# Reading the interface between a minibinder and a DUF2147 protein

The target is a bacterial DUF2147 domain-containing protein, and the sequence here may be just one domain of it.

Target sequence: MIKSALTLSLGLLSLAAHAQMSPVGLWRSIDDESKQPKAEIRISQNAAGGLSGVVERSLQNNPNTEPNCNLCTDDRKDKPKIGMEIIRGGQQSDGKAVWEGGKILDPENGKNYSLRLTPIDGGKKLEVRGFIGAPILGRTQTWIRVQ

Our binder is a 94-residue minibinder, which starts as: SIPLSPKSNKRVKDILSQMIDFPDSEYVIKFLAEPELSKELKKLDDDPKNITIDNLKDLIKAMESALSKLKDQVPDDFIDFIKKIIDKLKEVLQ

In silico complex, binder last:
């Protein structure tokens, strides 16, 4: 009984993270300019449904990259970019595979943007739209699911 | 009203996205919050595929009105930045 419950729980979490139409998981971001992998971001969800995204590692091989968010203006000012929470908040829109109301920080310029997250391609990709005011005033990146 | 061509529709979206590049986001937010501009932006879908000529004309007018109302509340470099955005949008109508 305990073994079966644990196995089922582990299996459900694994399936949810891998194939789920959800922003939860480990994602590989792509640099818009170079088109190369930029970082790995882990998105998790709290009990209230809000999201948190943390940069787990950099995938760029640039030794001169500033390691700290010196242009940030909040609690993240001068903190290391690796390990930083860059996605805060957001809730699933009523019955849709779209998460809205959160924020995403760009550690390179220190700006926070309104965030929309939309899992696509069966949950293998994530559309990450950062915008100001209305969603049309923004840019979209596509992140690739790792886990 | 007549939809823009797909190329012009994409151009409008690209031009509008440039507003997020202004260094001080406070002025962009203040500008976008002007009631008439906010109203026109809400008429557009998140990623609209069928922006019409009338939508674009109304958006440009709302941007000009919002800028006129804010000219004494924002710095000159912001005014110049928004004027360039408006000019690019007007070129799509040409």
């Amino acid at each position: 009984m305990i073994k079966s419950a644990l196995t089922l729980s582990l299996g459900l979490l694994s399936l949810a993270a891998h194939a789920q139409m959800s922003p939860v998981g480990l994602w590989r971001s792509i640099d818009d300019e170079s088109k190369q992998p930029k970082a790995e971001i882990r998105i998790s969800q709290n009990a209230a449904g809000g999201l948190s995204g943390v940069v787990e590692r950099s995938l760029q091989n640039n030794p001169n990259t500033e390691p700290n968010c010196n242009l940030c203006t909040d609690d993240r000012k001068d903190k290391p970019k690796i390990g930083m929470e860059i996605i805060r908040g957001g809730q699933q829109s009523d019955g849709k595979a779209v998460w809205e109301g959160g924020k995403i920080l760009d550690p390179e310029n220190g700006k926070n943007y309104s965030l929309r997250l939309t899992p696509i391609d069966g949950g293998k990709k994530l559309e990450v739209r950062g915008f100001i005011g209305a969603p049309i005033l923004g840019r979209t990146q596509t992140w690739i699911r790792v886990q | 009203s007549i939809p823009l061509s797909p190329k012009s529709n994409k151009r409008v979206k690209d031009i509008l996205s440039q507003m997020i590049d202004f260094p001080d986001s406070e002025y962009v937010i203040k500008f976008l919050a002007e009631p008439e501009l906010s109203k026109e932006l809400k008429k557009l879908d998140d990623d609209p595929k069928n922006i019409t000529i009338d939508n674009l004309k109304d958006l440009i007018k709302a941007m000009e009105s919002a800028l006129s109302k804010l000219k004494d509340q924002v710095p000159d470099d912001f005014i110049d930045f928004i004027k360039k955005i408006i000019d690019k949008l007007k070129e799509v109508l040409q």

The target's site has two kinds of surface. Its strands carry the positively charged K111, R116, R129 and R139, along with N112, Y113, F131 and G138. A loop from I132 to L137 presents the hydrophobic I132, P135, I136 and L137.

Every verdict on binding here, like every structure, comes from computation and not from experiment. We compare each design with the reference, meaning the best design so far.

## Where helices 1 and 2 meet the strands

Binder S25, in helix 2, only grazes target K111 and I132. What does S25→Q do to predicted affinity?

Result: Predicted affinity increases, and S25→Q enters the reference. Glutamine rests against both residues and forms a hydrogen bond with the backbone of target N112. Its extra length probably spans a gap that serine leaves open.

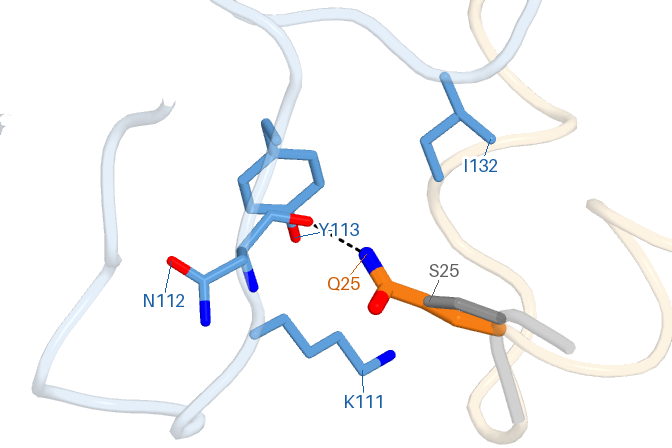
S25→Q beside target K111, N112, Y113 and I132, with the old side chain in gray, the new one in orange and target residues in blue. In every panel, a dashed line is a polar contact in that particular model; the text follows the consensus of the predictions, so the two can differ.

Binder I20, in helix 1, lies against target I132, G138 and R139. Is I20→K predicted to improve on the reference?

Result: No, it is a large step backward. Lysine keeps only the contact with R139, which brings two positive charges together. Repulsion and lost hydrophobic packing probably both contribute.

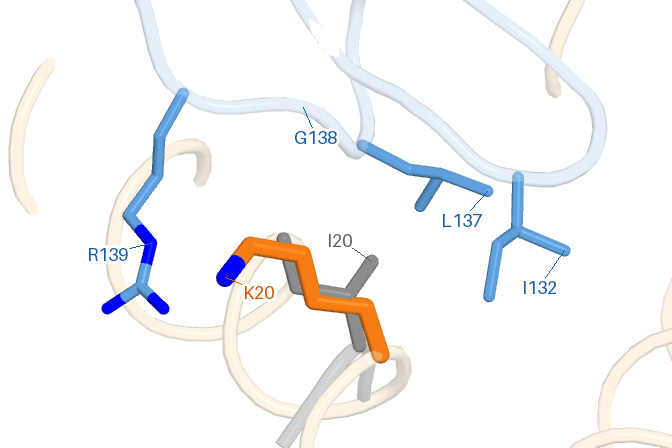
I20→K beside target I132, L137, G138 and R139.

Take the same isoleucine, with the same neighbors. True or false: I20→L would boost predicted affinity?

Result: True, computed affinity goes up, and I20→L is carried forward. Leucine keeps those contacts and also reaches target Y113, although binder P23 loses a backbone hydrogen bond to target K111. Branching farther from the backbone seems to suit this surface.

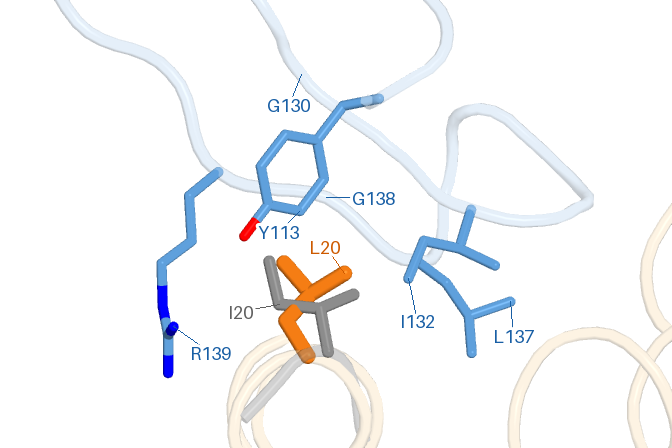
I20→L among target Y113, G130, I132, L137, G138 and R139.

Binder Q25 touches target K111 and I132 and hydrogen-bonds to the N112 backbone. How does Q25→R affect modelled affinity?

Result: Modelled affinity drops sharply. Arginine retains the hydrogen bond and the I132 contact but no longer leans on K111, and binder F22 loses its backbone hydrogen bond to that lysine. A longer, positive side chain may be hard to accommodate there.

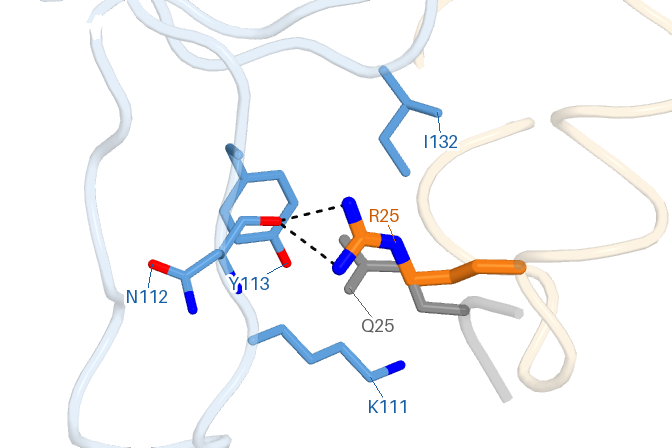
Q25→R beside target K111, N112, Y113 and I132.

Binder L20 spans target Y113, I132, G138 and R139. Would you expect L20→V to be an improvement?

Result: No, the prediction is much worse. Valine reaches only I132, and binder D45 loses its hydrogen bond to the backbone of target I136. Hydrophobicity is apparently not enough at position 20 without the length to cover the patch.

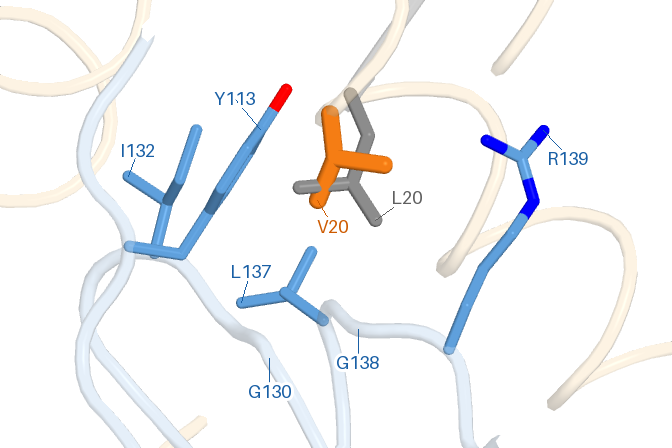
L20→V among target Y113, G130, I132, L137, G138 and R139.

## Around the target's hydrophobic loop

Binder D45, in a loop, sits against target P135 and hydrogen-bonds to the backbone of I136. True or false: D45→L would strengthen predicted binding?

Result: False; predicted affinity falls steeply. The variant cannot be placed reliably on the target, so we have no new contacts to inspect. Leucine's side chain cannot make aspartate's hydrogen bond, which may be part of the cause.

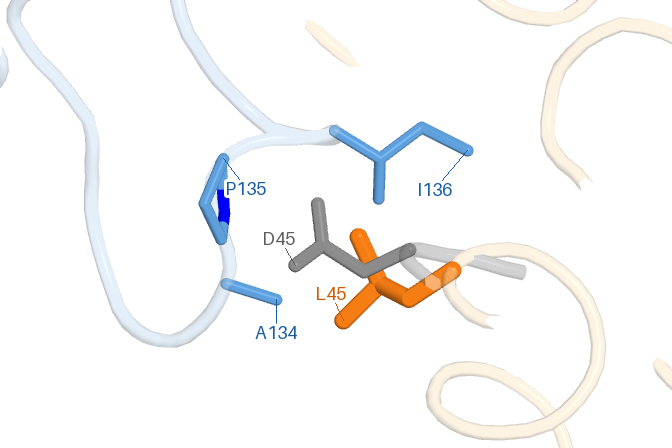
D45→L beside target A134, P135 and I136.

Binder K13, in helix 1, rests on target I136. What effect should we expect from K13→F?

Result: Computed affinity decreases greatly. Phenylalanine still touches I136, but the hydrogen bond from binder D45 to that residue's backbone disappears. Perhaps the rigid ring disturbs an arrangement that flexible lysine allows.

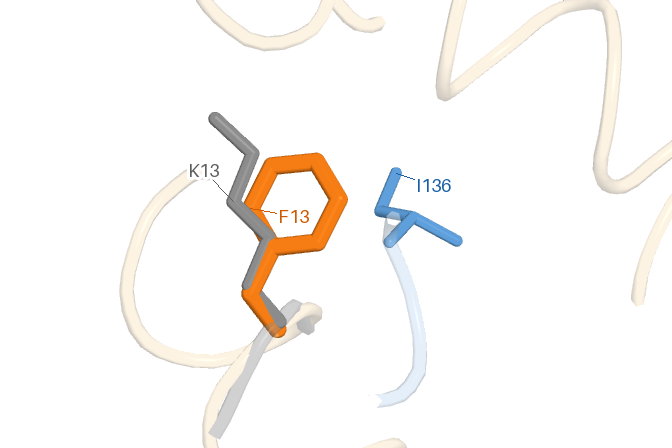
K13→F beside target I136.

Return to binder Q25, which contacts the target loop at I132 and a strand at K111 and N112. Is Q25→Y predicted to beat the reference?

Result: No, it falls far behind. Tyrosine keeps all these contacts, including the backbone hydrogen bond, so they do not explain the loss. Taken with serine and arginine, it suggests that this position prefers an intermediate size.

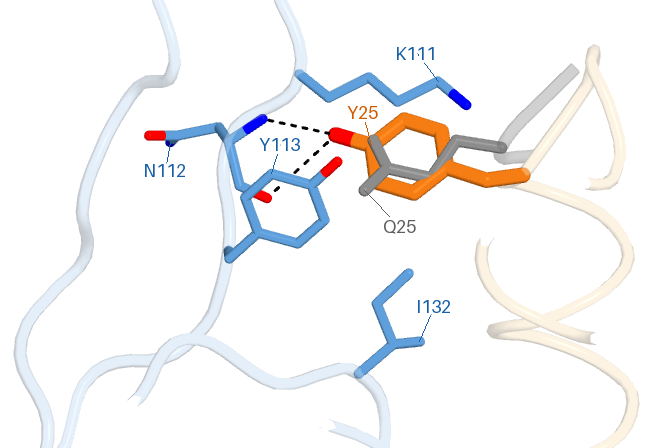
Q25→Y beside target K111, N112, Y113 and I132.

Binder M19, in helix 1, lies against target L137. True or false: M19→F would raise modelled affinity?

Result: True, modelled affinity rises, and the reference becomes M19→F/I20→L/S25→Q. Phenylalanine also sits on L137, and the differences appear elsewhere. Binder L20 gains contact with target F131, binder I29 meets target I132, and binder D46 forms a salt bridge with target R116. Meanwhile, binder D45 gives up target P135 and its hydrogen bond to I136. The ring may seat the whole binder a little differently, in a way that makes that bond dispensable.

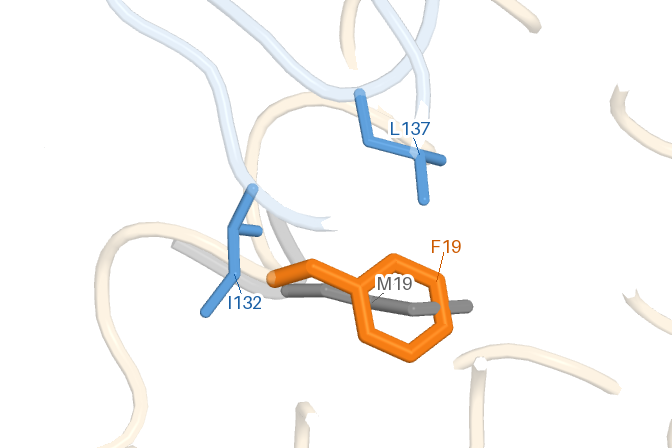
M19→F beside target I132 and L137.

Binder L44, in a loop, touches target I136. What happens to predicted affinity with L44→Q?

Result: There is no discernible effect on the prediction, so the reference keeps leucine. Glutamine maintains the contact. Binder S17 gains a hydrogen bond to target R139, while binder D46 loses packing against target R129 and I136, and these shifts may offset each other.

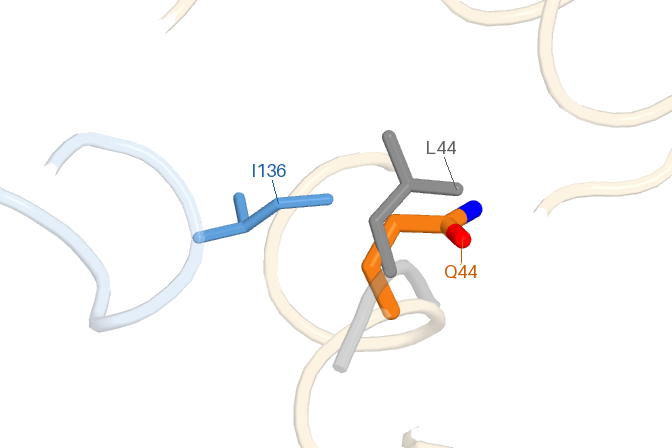
L44→Q beside target I136.

## Along helices 1 and 2

Binder S8, early in helix 1, has no lasting contact with the target. Does S8→D improve the prediction?

Result: No, the two designs are roughly equal, and serine stays. Aspartate finds no regular partner either, presumably because it lies too far from the site's positive charges.

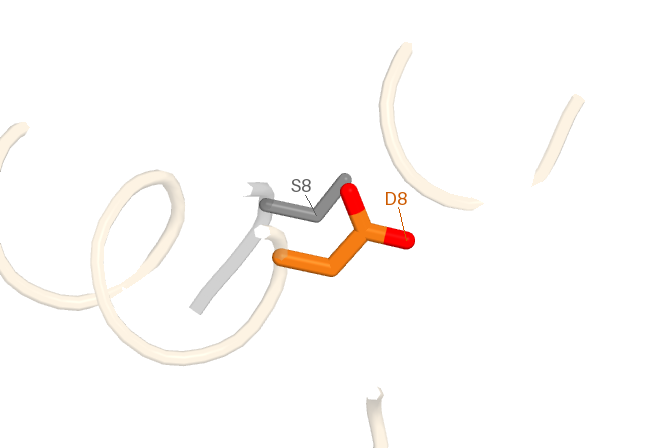
S8→D, with no target residue near enough to be drawn.

Binder L16, farther along helix 1, nestles against target I136 and L137. True or false: L16→W would boost computed affinity?

Result: False; computed affinity goes down by a wide margin. No dependable bound arrangement emerges. A plausible reading is that tryptophan, though hydrophobic, is too bulky for the space leucine occupies.

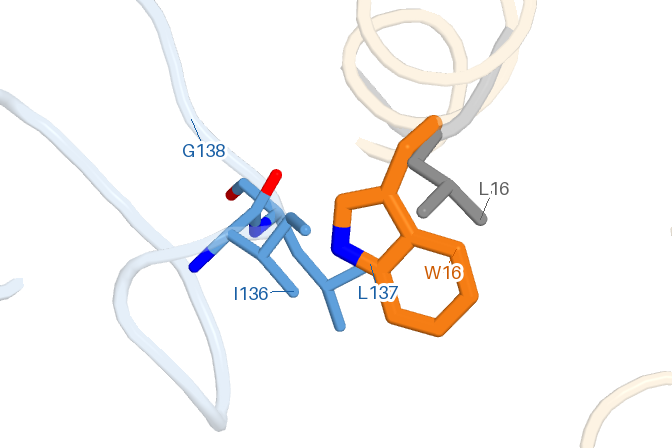
L16→W, with the variant laid onto the earlier design's pose, beside target I136, L137 and G138.

Binder Q18, also in helix 1, just brushes target R139. How does Q18→Y change expected affinity?

Result: Expected affinity shows no clear change, and the substitution is left behind. Tyrosine makes the same glancing contact, which suggests a position on the rim of the interface where a ring adds little.

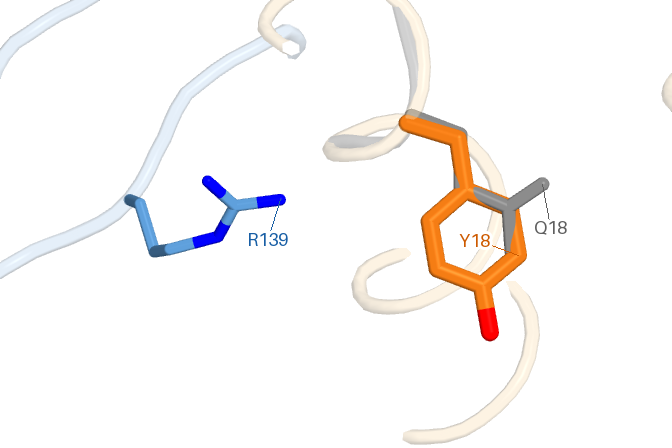
Q18→Y beside target R139.

Binder I29, in helix 2, leans on target I132. Is I29→H a predicted improvement?

Result: No, it comes out about even, and isoleucine remains. Histidine also meets I132. This contact appears to tolerate a more polar side chain of different shape.

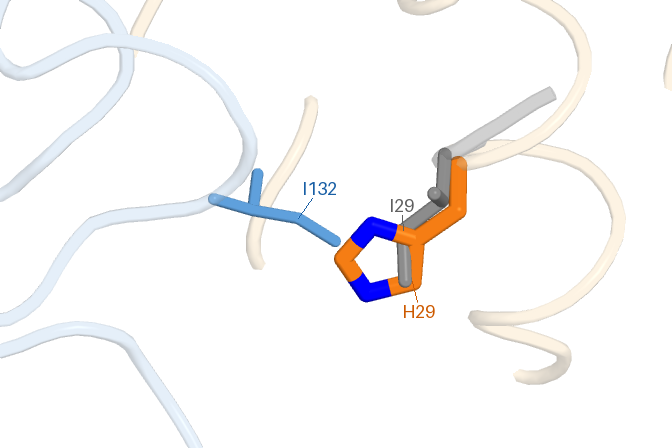
I29→H beside target I132.

## Helix 3, its following loop and the I136–L137 patch

Binder D46, in a loop, forms salt bridges with target R116 and R129 and lies against R129, P135 and I136. True or false: D46→Y would increase predicted affinity?

Result: False; predicted affinity stays level, and the reference is unchanged. Tyrosine makes no persistent contact with the target. However, neighboring binder D45 now touches target P135 and I136 and hydrogen-bonds to the I136 backbone, which may compensate for the lost salt bridges.

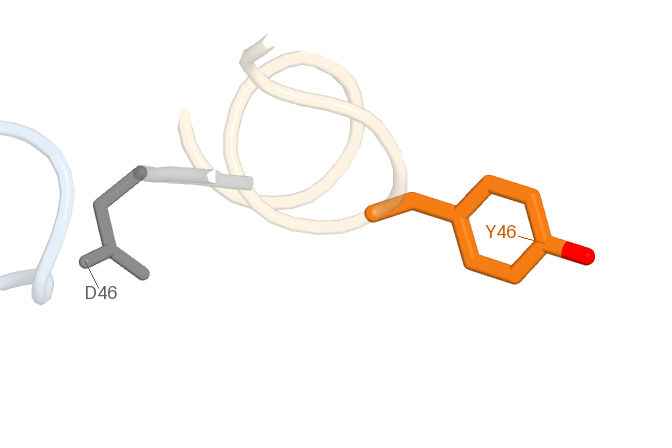
D46→Y, with the old binder laid onto the new pose and no target residue near enough to be drawn.

Binder L41, in helix 3, contacts target L137. What is the modelled effect of L41→I?

Result: Modelled affinity is essentially the same, so leucine is retained. Isoleucine still meets L137. Binder D46 loses both salt bridges and its packing against target R129, while binder D45 regains target P135 and its hydrogen bond to I136, and binder S17 hydrogen-bonds to target R139. The gains and losses seem to balance.

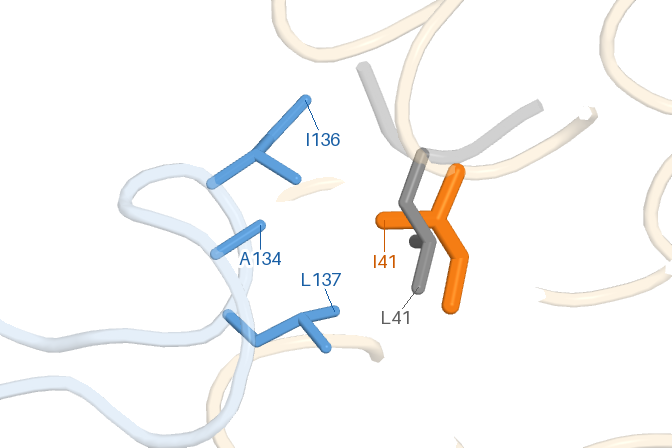
L41→I beside target A134, I136 and L137.

Consider binder D46 again, paired with target R116 and R129 and touching P135 and I136. Would D46→L be predicted to outdo the reference?

Result: No, it is roughly equal, and aspartate stays. Leucine has no consistent partner, and binder D45 again takes up target P135 and I136, backbone hydrogen bond included. The two adjacent aspartates may offer alternative ways to anchor this binder loop.

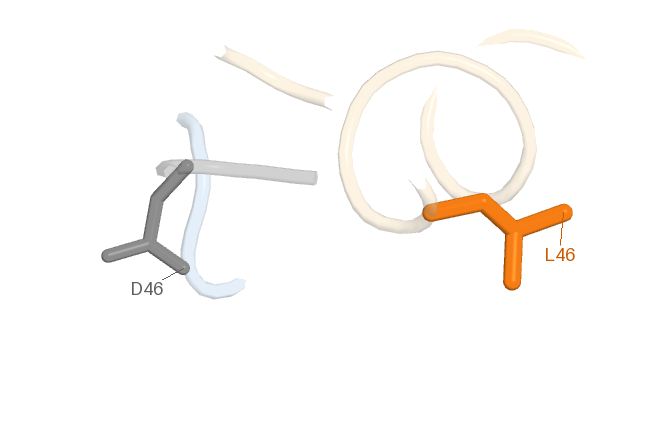
D46→L, with the old binder laid onto the new pose and no target residue within drawing range.

Binder L16 sits against the target's I136 and L137. True or false: L16→E would strengthen predicted binding?

Result: False; predicted affinity drops heavily, and the binder's position on the target becomes uncertain. Burying a charge against two hydrophobic side chains is probably costly. Together with tryptophan, glutamate suggests that both size and nonpolar character matter here.

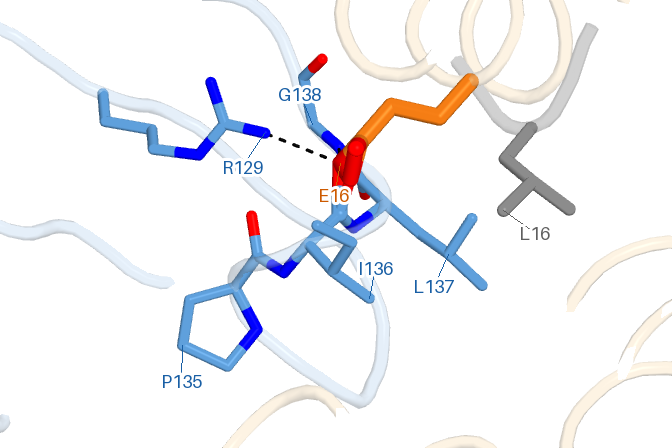
L16→E near target R129, P135, I136, L137 and G138.

## The interface as a whole

The best design of the series is M19→F/I20→L/S25→Q. It is predicted to bind far better than the starting design, and its interface is modelled with confidence.

Its sequence: SIPLSPKSNKRVKDILSQFLDFPDQEYVIKFLAEPELSKELKKLDDDPKNITIDNLKDLIKAMESALSKLKDQVPDDFIDFIKKIIDKLKEVLQ

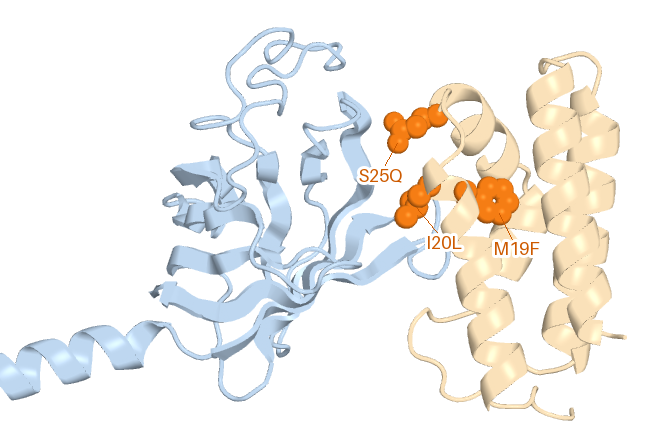
The whole final complex, with the target in pale blue, the binder in pale orange and the side chains of M19→F/I20→L/S25→Q as orange spheres.

So what does this target want from a binder? The predictions favor well-fitted hydrophobic side chains on helix 1: leucine at 16 against target I136 and L137, phenylalanine at 19 against L137, and leucine at 20 across Y113, F131, I132, G138 and R139. On helix 2 they favor glutamine at 25, which reaches target K111 and I132 and hydrogen-bonds to the N112 backbone. In the model, binder D21 adds a salt bridge to target R139, and binder V28 and L32 help cover target I132, though no design here tests those positions.

The predictions are more forgiving of the substitutions tried at binder positions 8, 18, 29, 41, 44 and 46. Even the salt bridges of D46 appear expendable with D45 available beside it. They argue against great bulk or a negative charge at 16, a positive charge or a shorter side chain at 20, and arginine or tyrosine at 25. They also disfavor phenylalanine at 13 and leucine at 45, at least with methionine at 19, so a hydrophobic neighbor on the target is not enough reason to make a binder residue hydrophobic.